# Mutations at the interface between a minibinder and SdhE

The target was the FAD assembly factor SdhE from Methylomicrobium: MASQVLKNLKIYEVYIQYWDPDANDTFLLVGLRGWLHDHADELNVAQAKRLRATDEQVLQLVAQNYEETEDTVDLRLIAEIIKLRR

The starting design was a 65-residue minibinder: SDEQEEEIFKLLRKYFKVMKKKIPGDSKEEKKEKLEFQYNALSRLFPDYPEIQKLIAKLAEEALQ

Here is the predicted structure of the unmutated complex.
Amino acid sequence: MASQVLKNLKIYEVYIQYWDPDANDTFLLVGLRGWLHDHADELNVAQAKRLRATDEQVLQLVAQNYEETEDTVDLRLIAEIIKLRR
Amino acid sequence: SDEQEEEIFKLLRKYFKVMKKKIPGDSKEEKKEKLEFQYNALSRLFPDYPEIQKLIAKLAEEALQ
Repeated sequence: MASQVLKNLKIYEVYIQYWDPDANDTFLLVGLRGWLHDHADELNVAQAKRLRATDEQVLQLVAQNYEETEDTVDLRLIAEIIKLRR
Repeated sequence: SDEQEEEIFKLLRKYFKVMKKKIPGDSKEEKKEKLEFQYNALSRLFPDYPEIQKLIAKLAEEALQ
């Protein structure tokens, strides 16, 4: 059975891969990323690499998307958190 | 980094405003549960930033009212 940390990593990957500013549930993404931060020690090396790759994708989305809207605030907040941890 | 903290403060205020508006739930109790989950998870994203954690706690309290 897949662990909870792997399940939540996959959810994060899907949200970012198919990120849509018109989807109203993206605001829950901050909580998901926070959960992954709290459980990061449960990831193996390959999974940790996947988390970092997805974080880089977030940074690229924010850099490419210069429109600041109500629907992008969660993504921008996650981007600032990622920058703090680098 | 003072500039980065200021941007984070701005984004946090916006985030809780959006979250209060958009959080799904059929009852006040259900919305409260989801908000508390987000607040707790959000605080963990800033482990070394006590001023940010204080702002998050303040904003979450205001949003629950």

The site on SdhE was mostly helical. Binder helix 1 lay mainly along target Glu68 to Leu84, where acidic side chains accompanied the hydrophobic Val73 and Leu77. Binder helix 2 met target Val30 to Asp38. All structures and effects described here were computed, and none was measured. Each mutant was made from, and compared with, the best design so far, called the template.

## The helical faces and the loop after helix 2

The first mutant combined Tyr15 to Phe and Ala41 to Gly. Tyr15 had rested against target Phe27, Val30, Val73, Asp74 and Leu77, and Ala41 against target Gly31. Carrying both mutations, the binder was predicted to bind better and became the template. Phe15 kept all those partners except Phe27, Gly41 only grazed the target, and binder Phe37 gained target Leu28 and Leu32. Removing a hydroxyl may have suited the largely nonpolar patch, or removing a methyl may have let helix 2 settle closer.

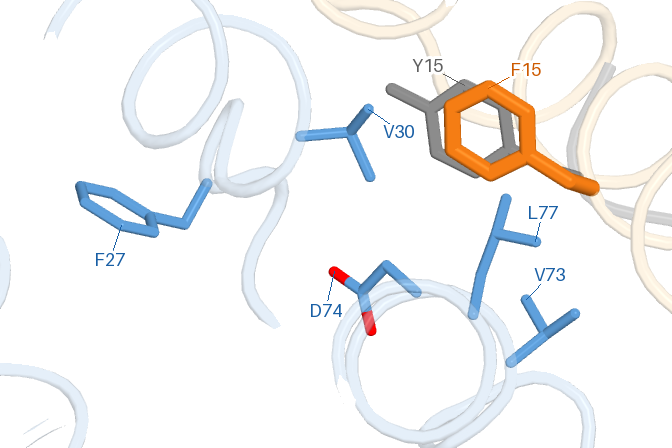
Tyr15 to Phe (old side chain gray, new orange), with target Phe27, Val30, Val73, Asp74 and Leu77 in blue. The close-ups each come from a single predicted structure, whose polar contacts are dashed; the description keeps to bonds found in a majority of the models.

Leu11 to Tyr, Gln38 to Asn and Leu45 to Met followed. Leu11 had touched target Arg76 and Leu77; Gln38, target Leu28 and Gly31; and Leu45, target Gly34, His37 and Ile81. The modelled interaction benefited, and all three were kept. Tyr11 additionally reached target Glu80 and hydrogen-bonded to Glu68, while Asn38 preserved a hydrogen bond to the target Gly31 backbone. Met45 added target Arg33 and a backbone hydrogen bond with Arg85. The longer reach of tyrosine and methionine plausibly helped, although neither was tested alone.

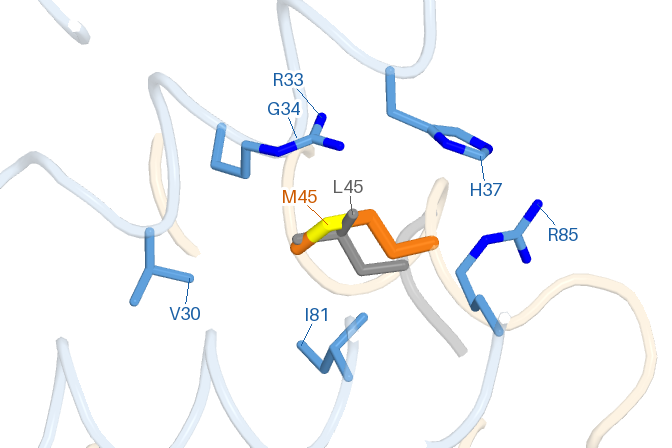
Leu45 to Met, with target Arg33, Gly34, His37, Ile81 and Arg85.

Phe46 to Leu altered a loop residue that had leaned on target Ile81 and Leu84. The mutation was computed to be favorable and was carried forward. Leu46 retained only target Ile81, so the contacts did not explain the gain.

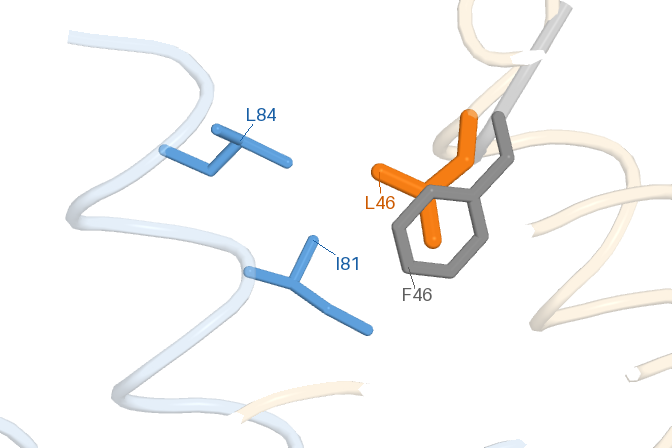
Phe46 to Leu, with target Ile81 and Leu84.

## Helix 1 and its surroundings

Lys21 to Leu, Lys22 to Leu and Ile23 to Val changed the end of helix 1. Both lysines had formed salt bridges with target Glu70. Lys22 had also paired with target Asp71 and touched Phe27, which binder Ile23 grazed. Versus the template, this mutant was predicted to bind far worse. It could not be placed reliably on SdhE, possibly because leucines cannot pair with the acidic patch.

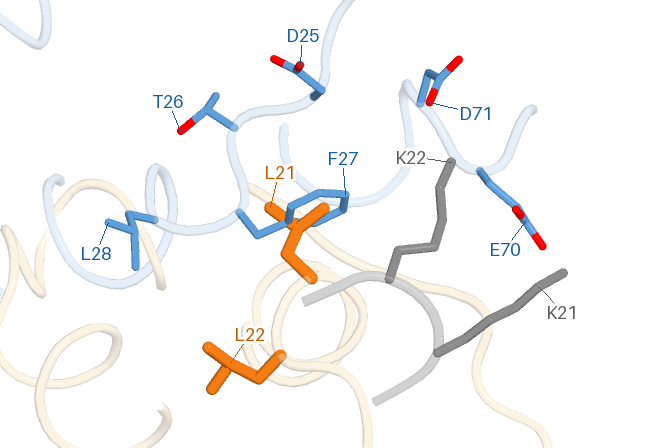
Lys21 to Leu and Lys22 to Leu, overlaid on the template's pose, near target Phe27, Glu70 and Asp71.

Lys10 to Ala was paired with Phe37 to His. Lys10 had formed a salt bridge with target Glu68, and Phe37 had covered target Leu28, Gly31, Leu32 and Trp35. The predicted effect on binding was unfavorable. Ala10 made no lasting contact and His37 kept only target Gly31, so lost charge pairing, lost hydrophobic cover or both could have been responsible.

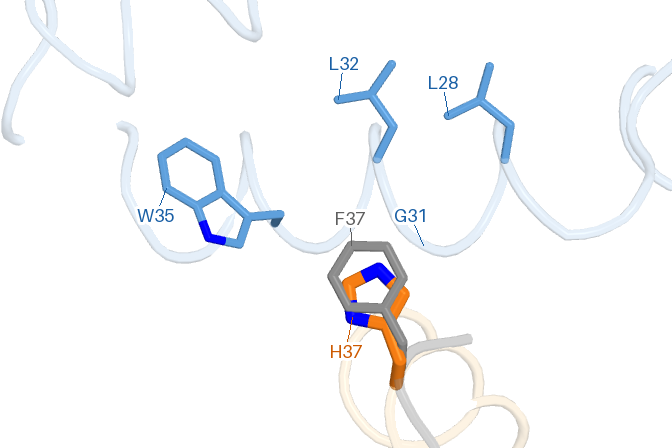
Phe37 to His, with target Leu28, Gly31, Leu32 and Trp35.

The next mutant had Glu7 to Ile, Leu12 to Ala and Val18 to Ile. The old residues had touched target Glu80, Leu77 and Glu70, respectively. With these mutations, the binder was expected to bind better and became the template. Ile7 lay against target Glu80 without a like charge, Ala12 only skimmed target Leu77, and Ile18 spanned target Glu70 and Val73. Reduced repulsion and fuller packing at position 18 may both have contributed.

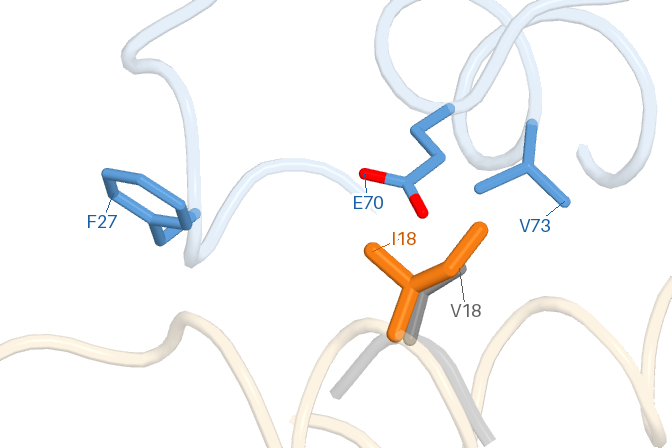
Val18 to Ile, with target Phe27, Glu70 and Val73.

Tyr11 to Asn and Ile18 to Tyr revisited this helix. Tyr11 had engaged target Glu68, Arg76, Leu77 and Glu80, and Ile18 target Glu70 and Val73. The predicted interaction suffered. Tyr18 kept the same partners, whereas Asn11 retained only target Leu77, suggesting that a short amide could not replace the ring. Binder Lys22 also lost its salt bridge to target Glu70.

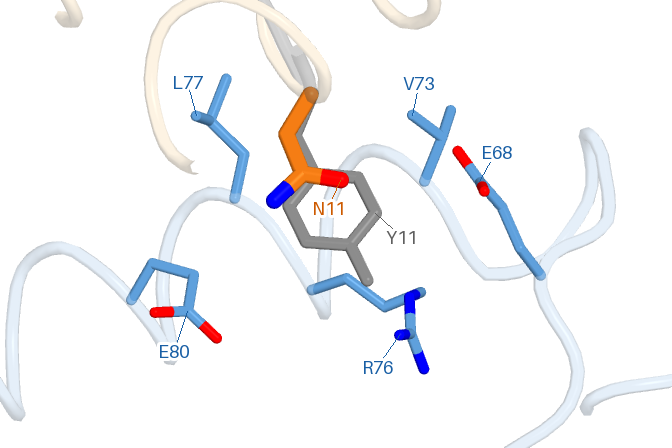
Tyr11 to Asn, with target Glu68, Arg76, Leu77 and Glu80.

## The charged positions and their neighbors

Lys21 to Arg, Lys34 to Gln and Gln65 to Ala were made together. Lys21 had paired with target Glu70, Lys34 had touched target Leu28, and Gln65 had no stable partner. The combination was computed to be unfavorable. Arg21 kept the salt bridge and Ala65 remained unengaged, but Gln34 only brushed target Leu28, and binder Asn38 lost that contact. Thinner cover of this leucine was a possible cause.

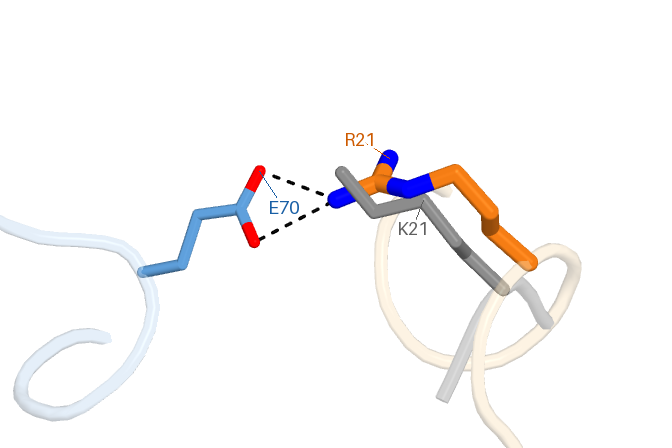
Lys21 to Arg, with target Glu70.

Lys10 to Leu, made alone, replaced a salt-bridge partner of target Glu68. Relative to the template, the mutant was predicted to bind worse. Leu10 found no lasting contact, and binder Tyr11 lost its hydrogen bond to the same glutamate. A positive charge here probably helped organize this polar cluster.

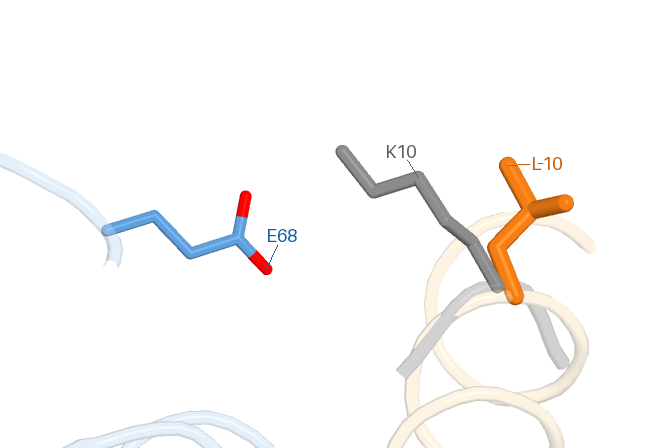
Lys10 to Leu, with target Glu68.

Lys14 to Tyr was combined with Leu46 to Arg. Lys14 had paired with target Glu68 and touched Val73, while Leu46 had rested on target Ile81. The computed effect on binding was strongly unfavorable, and no dependable binding arrangement emerged. A bulky ring at position 14 or a charge beside target Ile81 might have disrupted the fit.

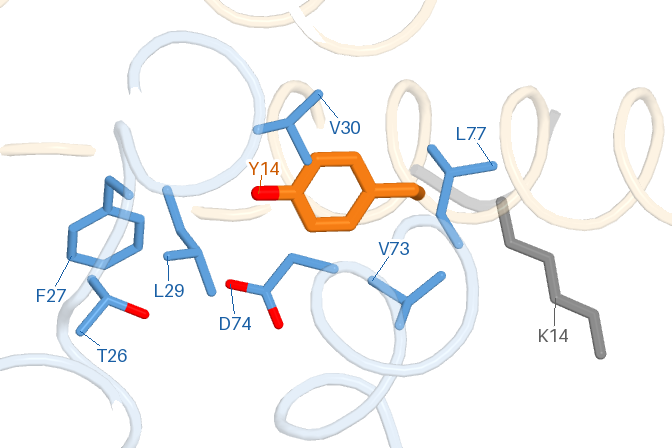
Lys14 to Tyr, overlaid on the template's pose, with target Phe27, Val30, Val73, Asp74 and Leu77.

Lys34 to Pro and Arg44 to Glu altered helix 2. Lys34 had touched target Leu28, and Arg44 had made a salt bridge with target Asp38 and a backbone hydrogen bond with His37. Carrying this pair, the binder was predicted to bind far worse, and its position on SdhE was uncertain. Proline could have distorted the helix, and glutamate could have repelled target Asp38.

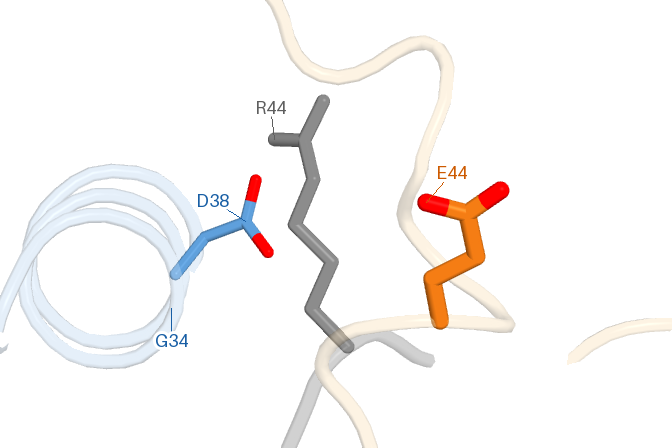
Arg44 to Glu, overlaid on the template's pose, with target Gly34 and Asp38.

## The center of the interface and its rim

Ser1 to Tyr, Tyr11 to Asn and Lys14 to Val came next. Ser1 had grazed target Leu84, Tyr11 had spanned target Glu68, Arg76, Leu77 and Glu80, and Lys14 had met target Glu68 and Val73. The modelled interaction suffered greatly. Tyr1 had no stable partner, Asn11 touched target Leu77 and hydrogen-bonded to Arg76, and Val14 kept only target Val73. Losing the ring's packing together with links to target Glu68 was a likely cause.

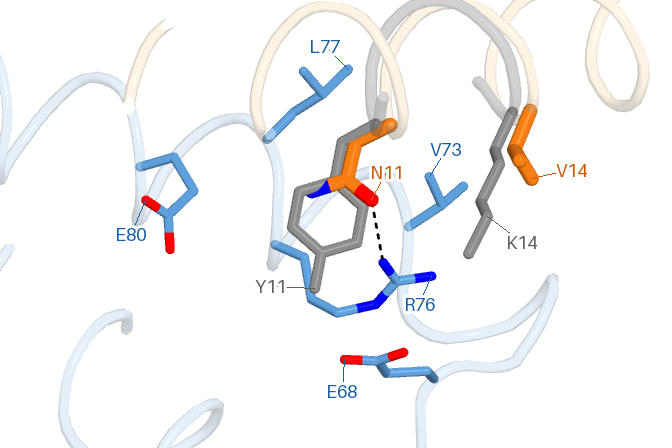
Tyr11 to Asn and Lys14 to Val, with target Glu68, Val73, Arg76, Leu77 and Glu80.

Leu42 to Val shortened a helix 2 side chain that had nestled against target Val30 and Leu77. This single mutation was predicted to be highly unfavorable. Val42 scarcely reached target Val30, Leu77 and Ile81, suggesting that hydrophobicity was insufficient without leucine's length.

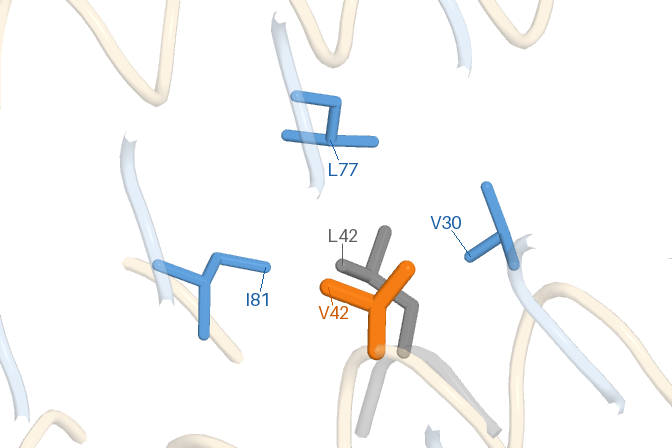
Leu42 to Val, with target Val30, Leu77 and Ile81.

Another mutant combined Tyr11 to Leu, Pro24 to Ser and Lys34 to Gln. Tyr11 had hydrogen-bonded to target Glu68 alongside its packing, the loop residue Pro24 had touched target Phe27, and Lys34 target Leu28. Versus the template, it was expected to bind far worse. Leu11 kept target Arg76, Leu77 and Glu80, but both it and binder Lys10 lost target Glu68. Ser24 disengaged, while Gln34 retained target Leu28. Either the polar cluster or the loop contact may have mattered.

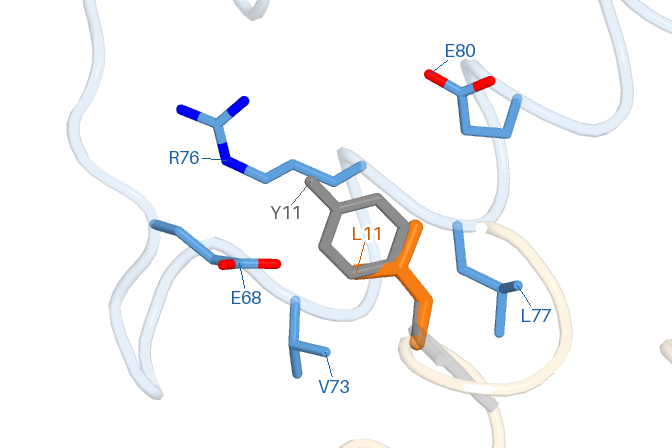
Tyr11 to Leu, with target Glu68, Arg76, Leu77 and Glu80.

Asn38 to Phe replaced a helix 2 amide that had hydrogen-bonded to the backbone of target Phe27 and Gly31 and touched Leu28. The predicted effect was very unfavorable for binding. Phe38 merely rested on target Gly31, probably because a large nonpolar ring could not satisfy the backbone groups there.

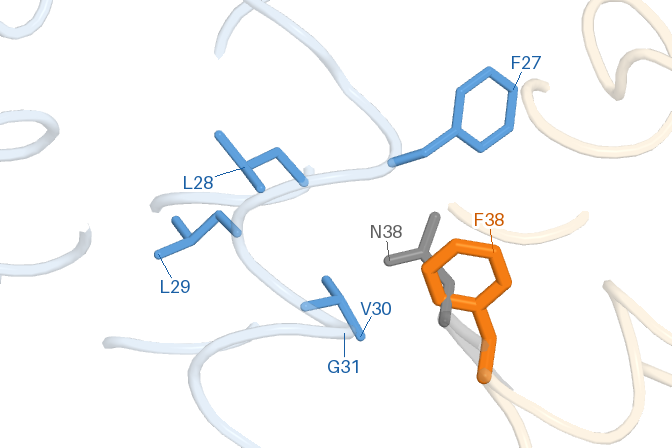
Asn38 to Phe, with target Phe27, Leu28 and Gly31.

Lys10 to Arg, Lys14 to Glu and Lys21 to Arg varied the charged residues of helix 1. Lys10 and Lys14 had paired with target Glu68, and Lys21 with target Glu70. Carrying these mutations, the binder was predicted to bind about like the template, which was retained. Both arginines preserved their salt bridges, and Glu14 paired with target Arg76 instead. That pairing may have offset the like charge that Arg10 brought near the same target residue.

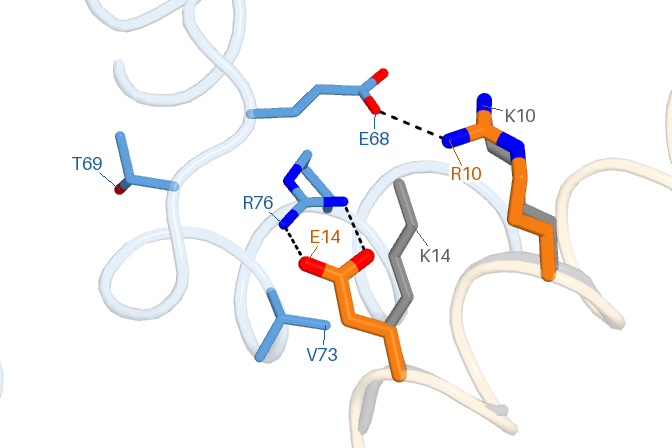
Lys14 to Glu and Lys10 to Arg, with target Glu68, Val73 and Arg76.

## The whole interface

The best design was the sixth mutant, predicted to bind far better than the start, with a confidently modelled interface. It had acquired Ile7, Tyr11, Ala12, Phe15, Ile18, Asn38, Gly41, Met45 and Leu46.

Its sequence was: SDEQEEIIFKYARKFFKIMKKKIPGDSKEEKKEKLEFNYNGLSRMLPDYPEIQKLIAKLAEEALQ

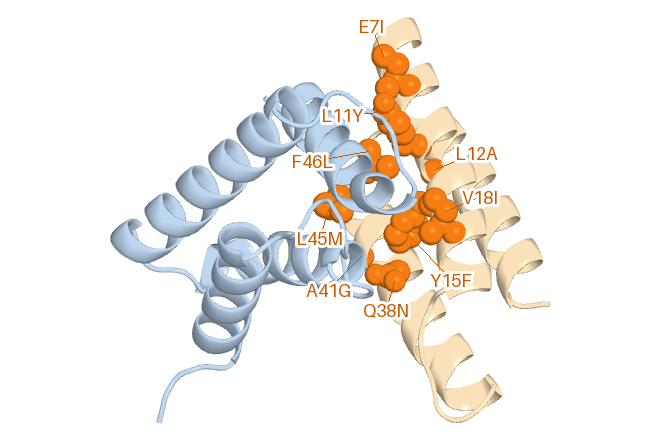
The final complex, with SdhE pale blue, the binder pale orange and the side chains changed from the start as orange spheres.

The predictions favored a well-filled hydrophobic center, with binder Phe15 and Leu42 against target Val30 and Leu77, and binder Met45 and Leu46 against target Ile81. They favored a small hydrogen-bonding amide at binder position 38 and a positive charge at position 10, facing target Glu68. Single mutations directly supported the choices at positions 10, 38, 42 and 46.

Combined mutations suggested further preferences in the binder: tyrosine at 11, a nonpolar aromatic ring at 37, isoleucine at 7 and 18, and positive charges at 21 and 22 for target Glu70 and at 44 for target Asp38. The predictions argued against shortening Leu42, placing a bulky nonpolar ring at 38, or giving these acidic target residues nonpolar or acidic side chains in place of their basic partners.